# Substitutions in a minibinder against a barstar domain protein

The target was a barstar (barnase inhibitor) domain-containing protein from Streptosporangiaceae, possibly represented here by a single domain.

Target sequence: MSRGTVEEVSARDVASRIGAATPHRLDGTRMTTSAEAMDAIVEALEPPGDGFRHNLDAFYDVLTDLSWLPPGEHLLVWSDPSALWSEDRSAYDAIRVVLAEAVADGSSGESFLSVLIMTD

Starting binder sequence: GLEAVKQLFADSFQERQAYVEGLEKNPELKAFGRAVLQRHKEEFDAAASKVDPNDEEEVREANILYVRLANAHVRDMKRKRKAIEERENQ

Here is the predicted structure of the unmutated complex.
């Protein structure tokens, strides 16, 4: 059972979807490679320490931990996802799969991840 | 293309294999990890062998499978480790 969701939304619906969740905004225009995308997402979630390795395992681990975040829904809001899609389609597909699976697998604590992909 | 996806899988597999082989102090988790890796390699190789390298959608599906198997390994290892620890603390 998954607490979080992955949703595609338009800009006009973002505020109502955020609601009481904690938003973490991603500027997709700065995400044009796999490494840039993973860095941007991890940076937005502000995990403690350093040493994030730029590979999918470490990325998945961060997304399924979230123990440093306050209780409740933490919502990645990804604007301009077409930058990654158009520059590196395989990286886009990989990131989307990791996000979807991390959301579905969840975290063990009181914080959990959702993702909004902006359509416009 | 398909050869790039195969290389990504191979690199990921080598990294995970090194991790599993280093689990000297948890032989049950090590054996579990070996079995998962073997199953994932067989699954990926079988799927990749059926891919038409000129069919972009089939190549994309192989890329998705590679990522799902990498995530599954991390998830299954974490769950198994937790189950072992809980049993030993009972």
């Amino acid at each position: 059972m998954s607490r979080g969701t992955v949703e595609e939304v338009s800009a006009r619906d973002v505020a109502s979807r955020i609601g009481a969740a904690t938003p973490h905004r991603l500027d997709g225009t700065r995400m044009t490679t796999s490494a840039e995308a993973m860095d941007a997402i991890v940076e937005a979630l502000e995990p403690p320490g350093d040493g994030f390795r730029h590979n999918l395992d470490a990325f998945y681990d961060v997304l399924t931990d979230l123990s440093w975040l306050p209780p409740g829904e933490h919502l990645l809001v990804w604007s301009d996802p077409s930058a990654l899609w158009s520059e590196d389609r395989s990286a886009y597909d990989a990131i989307r799969v990791v996000l979807a699976e991390a959301v579905a697998d969840g975290s063990s604590g009181e914080s959990f991840l959702s993702v909004l992909i902006m359509t416009d | 293309g398909l050869e790039a996806v195969k290389q990504l899988f191979a690199d990921s597999f080598q990294e995970r294999q090194a991790y599993v082989e280093g689990l000297e102090k948890n032989p049950e988790l090590k054996a579990f990890g070996r079995a998962v890796l073997q199953r994932h390699k067989e699954e990926f190789d079988a799927a990749a062998s059926k891919v038409d390298p000129n069919d972009e959608e089939e190549v994309r599906e192989a890329n998705i499978l590679y990522v799902r198997l990498a995530n599954a390994h991390v998830r299954d290892m974490k769950r198994k480790r937790k189950a072992i620890e809980e049993r030993e603390n009972q």

Every structure and outcome below was computed, and none has been tested in the laboratory.

## The middle of binder helix 3

The first design, I64K, left predicted binding essentially unchanged. In helix 3 of the binder, I64 had rested against target V97. Lysine, whose long stem is nonpolar, kept that contact and also reached target D93. Elsewhere, binder R60 stopped packing against D93, and binder R68 lost its salt bridge to target E101. Gains and losses may have cancelled, and the starting design remained the parent sequence.

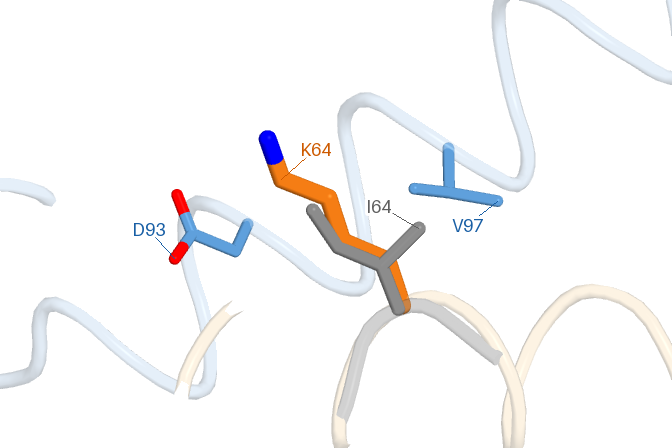
Binder substitution I64K beside target D93 and V97, with the old side chain in gray, the new one in orange and target residues in blue. Dashes in these pictures mark polar contacts in a single prediction; the text counts only contacts that most of the models share.

With N71Y, the binder was far less likely to bind, by the model. N71, two helical turns further along, had packed against target Y60 and E101 and formed a hydrogen bond with E101. The tyrosine design could not be placed on the target with confidence, so its contacts were unknown. The ring may have been too large for the space the asparagine had occupied, and it was not kept.

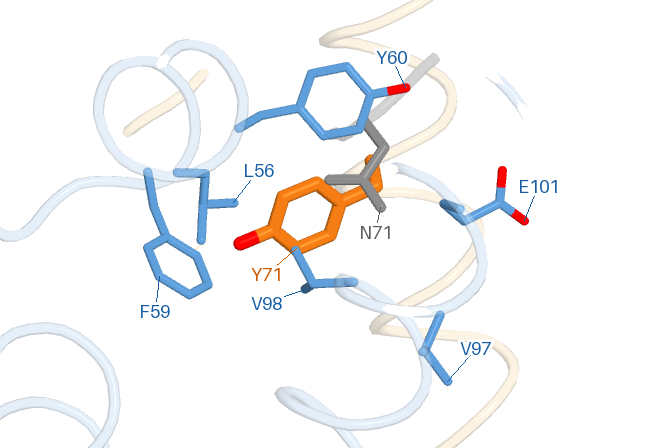
N71Y with target L56, F59, Y60, V97, V98 and E101.

## Outlying binder positions

P53E made no appreciable difference to predicted binding. This position lay in a binder loop, where neither proline nor glutamate made consistent contact with the target. The added negative charge probably had nothing nearby to act on, and the parent sequence stayed as it was.

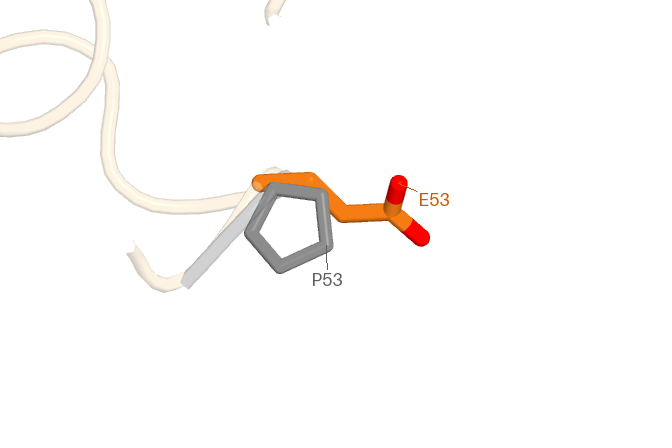
P53E, with no target residue near enough to be drawn.

The R79F design was predicted to bind more weakly and was dropped. Late in helix 3, binder R79 had only grazed target D105, and phenylalanine found no stable contact at all. Binder V74 gained packing against target D61, while binder R60 lost its packing against target D93. Such small shifts did not clearly explain the result, although a positive charge may have helped near this acidic surface even without a close partner.

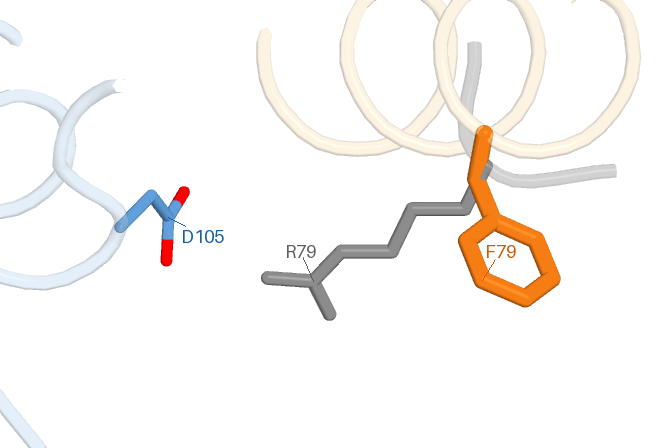
R79F beside target D105.

## Binder positions facing target E101 and D93

Predicted binding was reduced by R68M. The binder's arginine had lain against target E101 and formed a salt bridge with it, whereas methionine merely brushed target V97 and E101. Methionine is long and flexible but uncharged, so the lost charge pairing was a likely cause. The parent sequence kept R68.

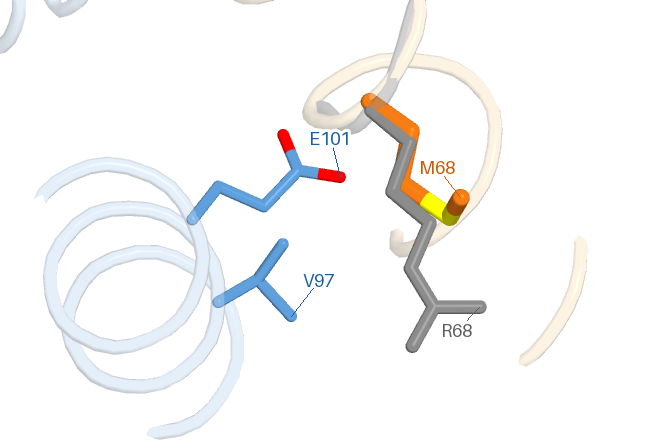
R68M with target V97 and E101.

R60M was predicted to diminish binding sharply and was also set aside. Early in helix 3, binder R60 had packed against target D93 and made a salt bridge to it, while sitting close to the like charge of target R89. Methionine made only glancing contact with either. The attraction to D93 had apparently been worth more than any relief from repulsion by R89.

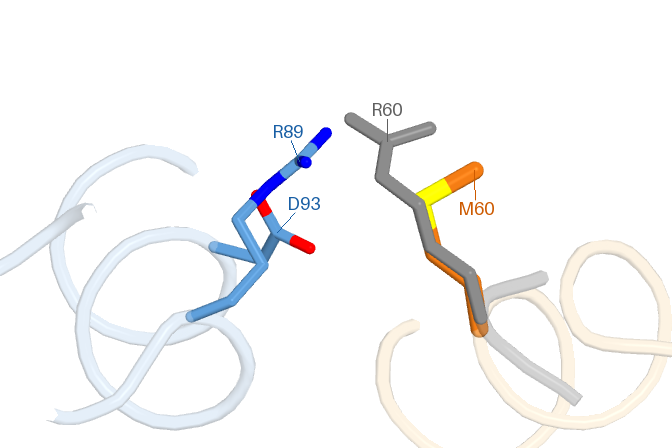
R60M with target R89 and D93.

The N71F design was much less likely to bind, by the model, and was not carried forward. It gave up the binder asparagine's packing against target Y60 and E101, along with the hydrogen bond to E101, and yielded no reliable bound structure. Phenylalanine lacks the hydroxyl of tyrosine yet fared similarly, which pointed to the bulky ring they share.

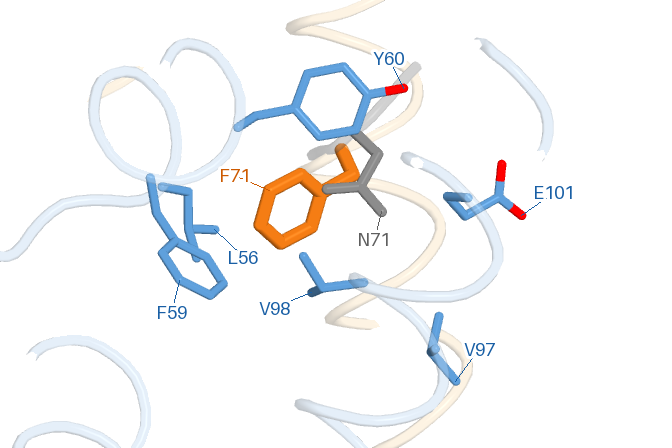
N71F with target L56, F59, Y60, V97, V98 and E101.

R60L greatly reduced predicted binding. Leucine is shorter than arginine and has no charge with which to replace the salt bridge to target D93, and the model settled on no dependable arrangement of the complex. A nonpolar side chain seemed a poor match for this charged patch, and the starting design was still the parent sequence.

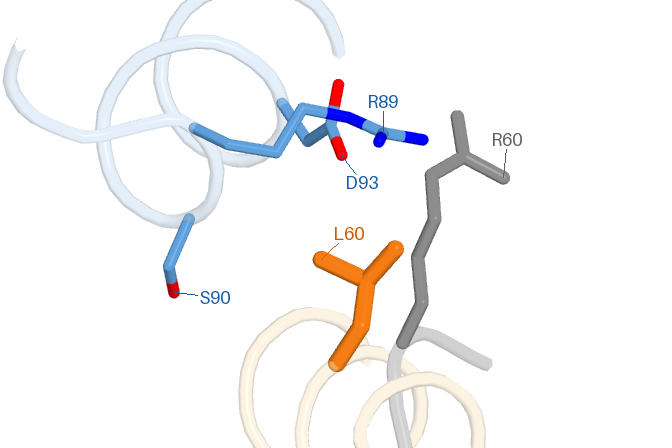
R60L with target R89, S90 and D93.

## The acidic residues D57 and D93 of the target

With A70S, the binder was predicted to bind more tightly. A70 in helix 3 had made only faint contact with target D57, whereas serine formed a hydrogen bond to it. Serine adds just a hydroxyl to alanine, which probably let it engage the aspartate without crowding the interface. This design became the parent sequence.

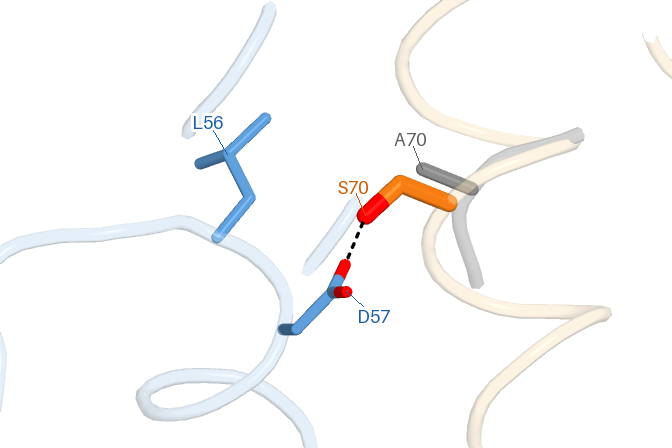
A70S with target L56 and D57.

Made again on the new parent sequence, R60M reduced predicted binding, though less severely than before. This time the binder's methionine did pack against target D93, as arginine had, but it could not form the salt bridge. Packing alone appeared insufficient, and arginine was retained.

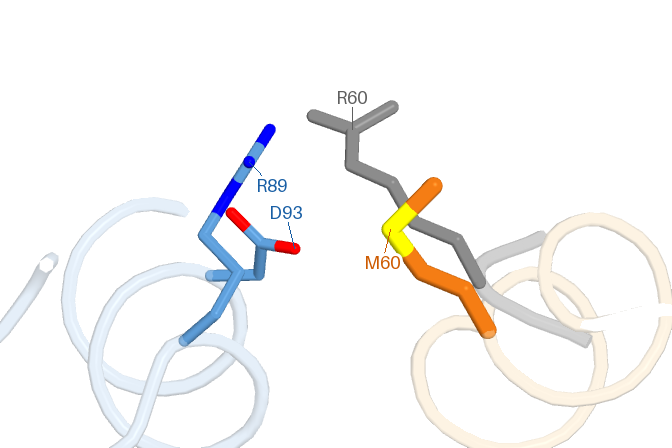
R60M on the A70S background, with target R89 and D93.

The R60Y design was predicted to bind far more weakly than the parent sequence. The binder's tyrosine lay against target D93, but the salt bridge was gone, as was the close approach of like charges at target R89. A large ring with a neutral hydroxyl seemed no replacement for a positive charge, and it was discarded.

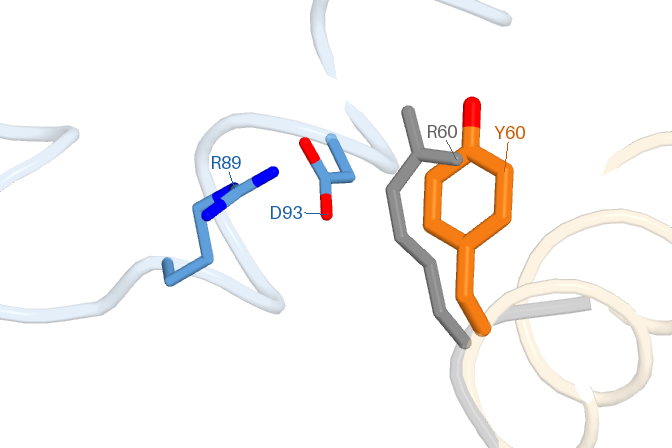
R60Y with target R89 and D93.

R60V was predicted to diminish binding as well. The short valine scarcely reached target D93, where arginine had both packed and paired its charge. A salt bridge appeared elsewhere, between E15 in binder helix 1 and target R53, but evidently did not make up the loss. The contacts did not show why valine cost less than tyrosine. The A70S design remained the parent sequence.

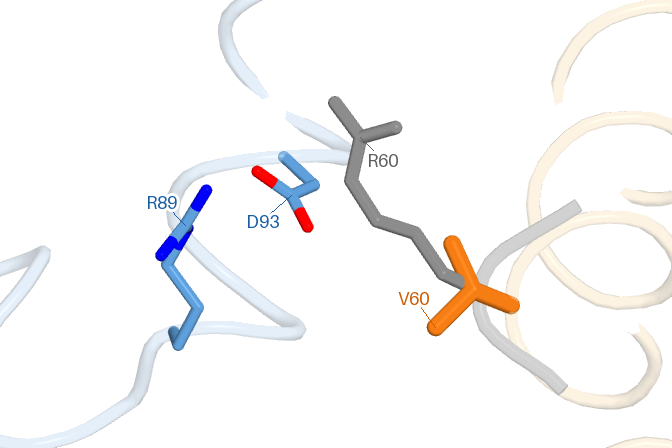
R60V with target R89 and D93.

## Helix 3 along the target surface from D93 to E101

Predicted binding was improved by N71P. Proline kept the asparagine's packing against target Y60 and E101 but gave up the hydrogen bond to E101. Its neighbor, binder S70, gained packing against target L56 and hydrogen bonds to the backbone of target L56 and D57. Meanwhile, binder R60 stopped packing against target D93, binder R68 stopped packing against E101, and binder N63 lost its hydrogen bond to target S90.

Proline often disrupts a helix, but here its compact ring, or a small change in backbone shape, may have seated S70 more closely. The result also suggested that the aromatic substitutions had suffered from their size more than from the missing hydrogen bond. N71P joined A70S in the parent sequence.

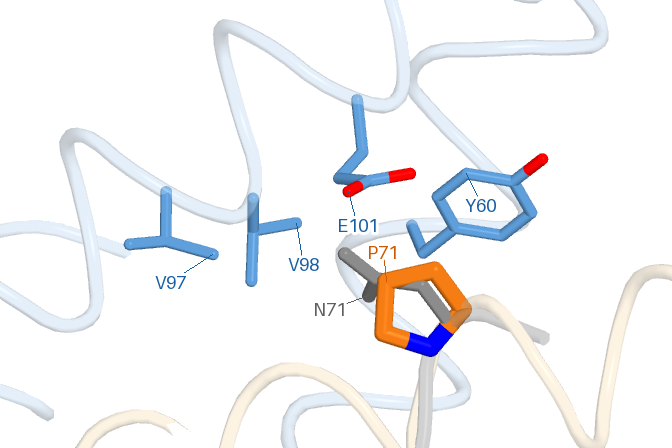
N71P with target Y60, V97, V98 and E101.

R68Y made the binder far less likely to bind, by the model. In the parent sequence, binder R68 still formed a salt bridge with target E101, and with tyrosine there was no trustworthy model of the complex. As with methionine, the lost positive charge was a plausible cause, perhaps compounded by the rigid ring. The substitution was not kept.

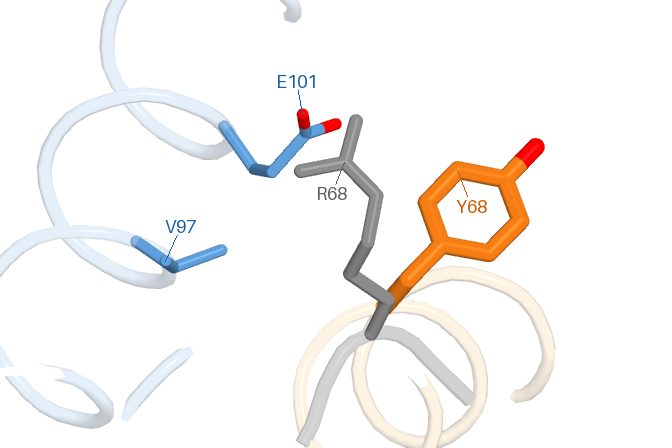
R68Y with target V97 and E101.

The V67A design was predicted to bind more tightly. Binder V67 had packed against a nonpolar patch formed by target L56, A94 and V97, and alanine kept A94 and V97 while losing L56. Binder P71 now also reached target V98, and binder N63 packed against target S90 and formed a hydrogen bond to its backbone. The smaller side chain may have let helix 3 settle closer, improving contacts on both sides. V67A was added to the parent sequence.

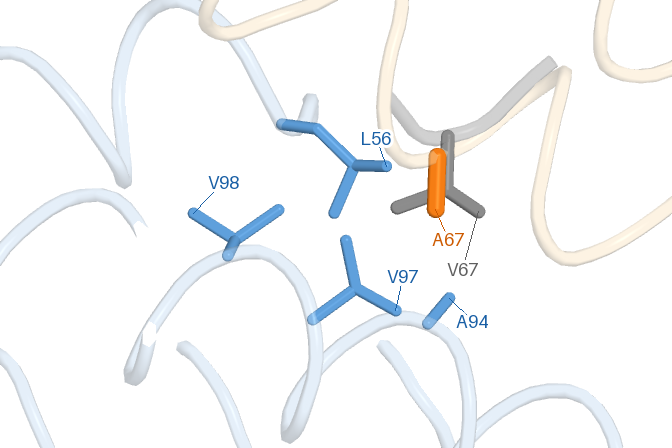
V67A with target L56, A94, V97 and V98.

With R60Q, predicted binding was greatly reduced. Binder R60 had still held its salt bridge to target D93, close to target R89, and the glutamine design had no well-defined position on the target. Glutamine can form hydrogen bonds but is neutral, which suggested that polarity alone was not enough here. Arginine stayed.

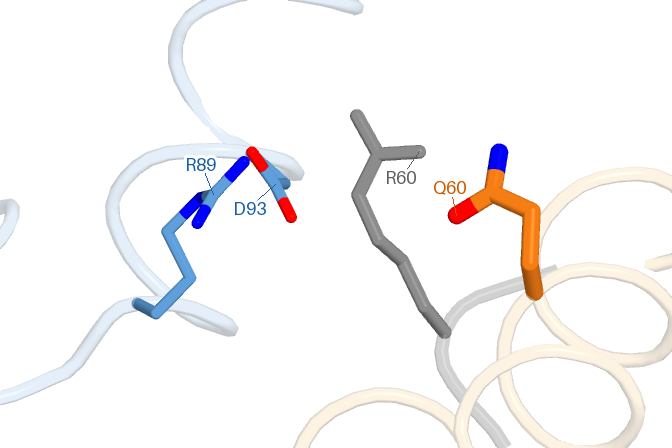
R60Q laid onto the pose of the earlier design, with target R89 and D93.

A67D was predicted to diminish binding severely and was not adopted. The binder's alanine had nestled against target A94 and V97, whereas the aspartate design could not be positioned reliably. Burying a carboxylate against nonpolar residues is costly, and the acidic surroundings on the target may have added repulsion.

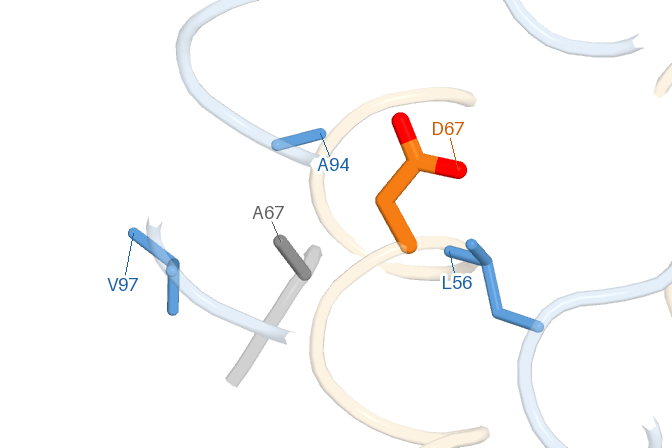
A67D with target L56, A94 and V97.

## The interface as a whole

The best design combined V67A, A70S and N71P. It was predicted to bind far more tightly than the starting design, and its interface was modelled with confidence.

Final binder sequence: GLEAVKQLFADSFQERQAYVEGLEKNPELKAFGRAVLQRHKEEFDAAASKVDPNDEEEVREANILYARLSPAHVRDMKRKRKAIEERENQ

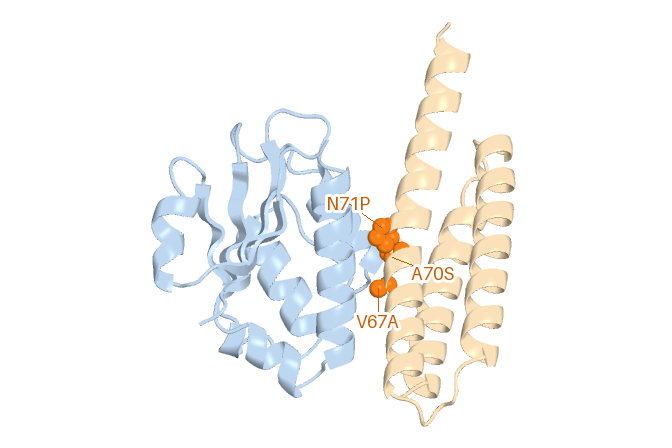
The whole final complex, with the target in pale blue, the binder in pale orange and the side chains that differ from the start as orange spheres.

The predictions favored a binder whose helix 3 presented small side chains at the center of the interface. These were alanine at 67 against target A94 and V97, serine at 70 forming hydrogen bonds with target D57 and the L56 backbone, and proline at 71 against target Y60, V98 and E101. Around them, binder I64 packed against target V97, binder Y66 against target L56, and binder V74 against target D57 and Y60, while binder N63 bonded to the backbone of target S90.

Around this center, the predictions favored positive charges facing the target's acidic residues. Binder R60 paired with target D93, and every neutral replacement tried reduced predicted binding. Arginine was also preferred at binder positions 68 and 79, although in the final complex the salt bridge to target E101 came from binder R75, which also paired with target D105. Binder K78 paired with target D61, and in helix 1, binder R16 paired with target D57 while binder E15 bonded to target N55. The roles of these last residues rested on modelled contacts alone, since they were never varied.

Lysine at binder position 64 and glutamate at loop position 53 were tolerated without predicted gain. What the predictions most disfavored was removing the charge at binder position 60, placing an aromatic ring at 71 or tyrosine at 68, and putting aspartate into the nonpolar site at 67.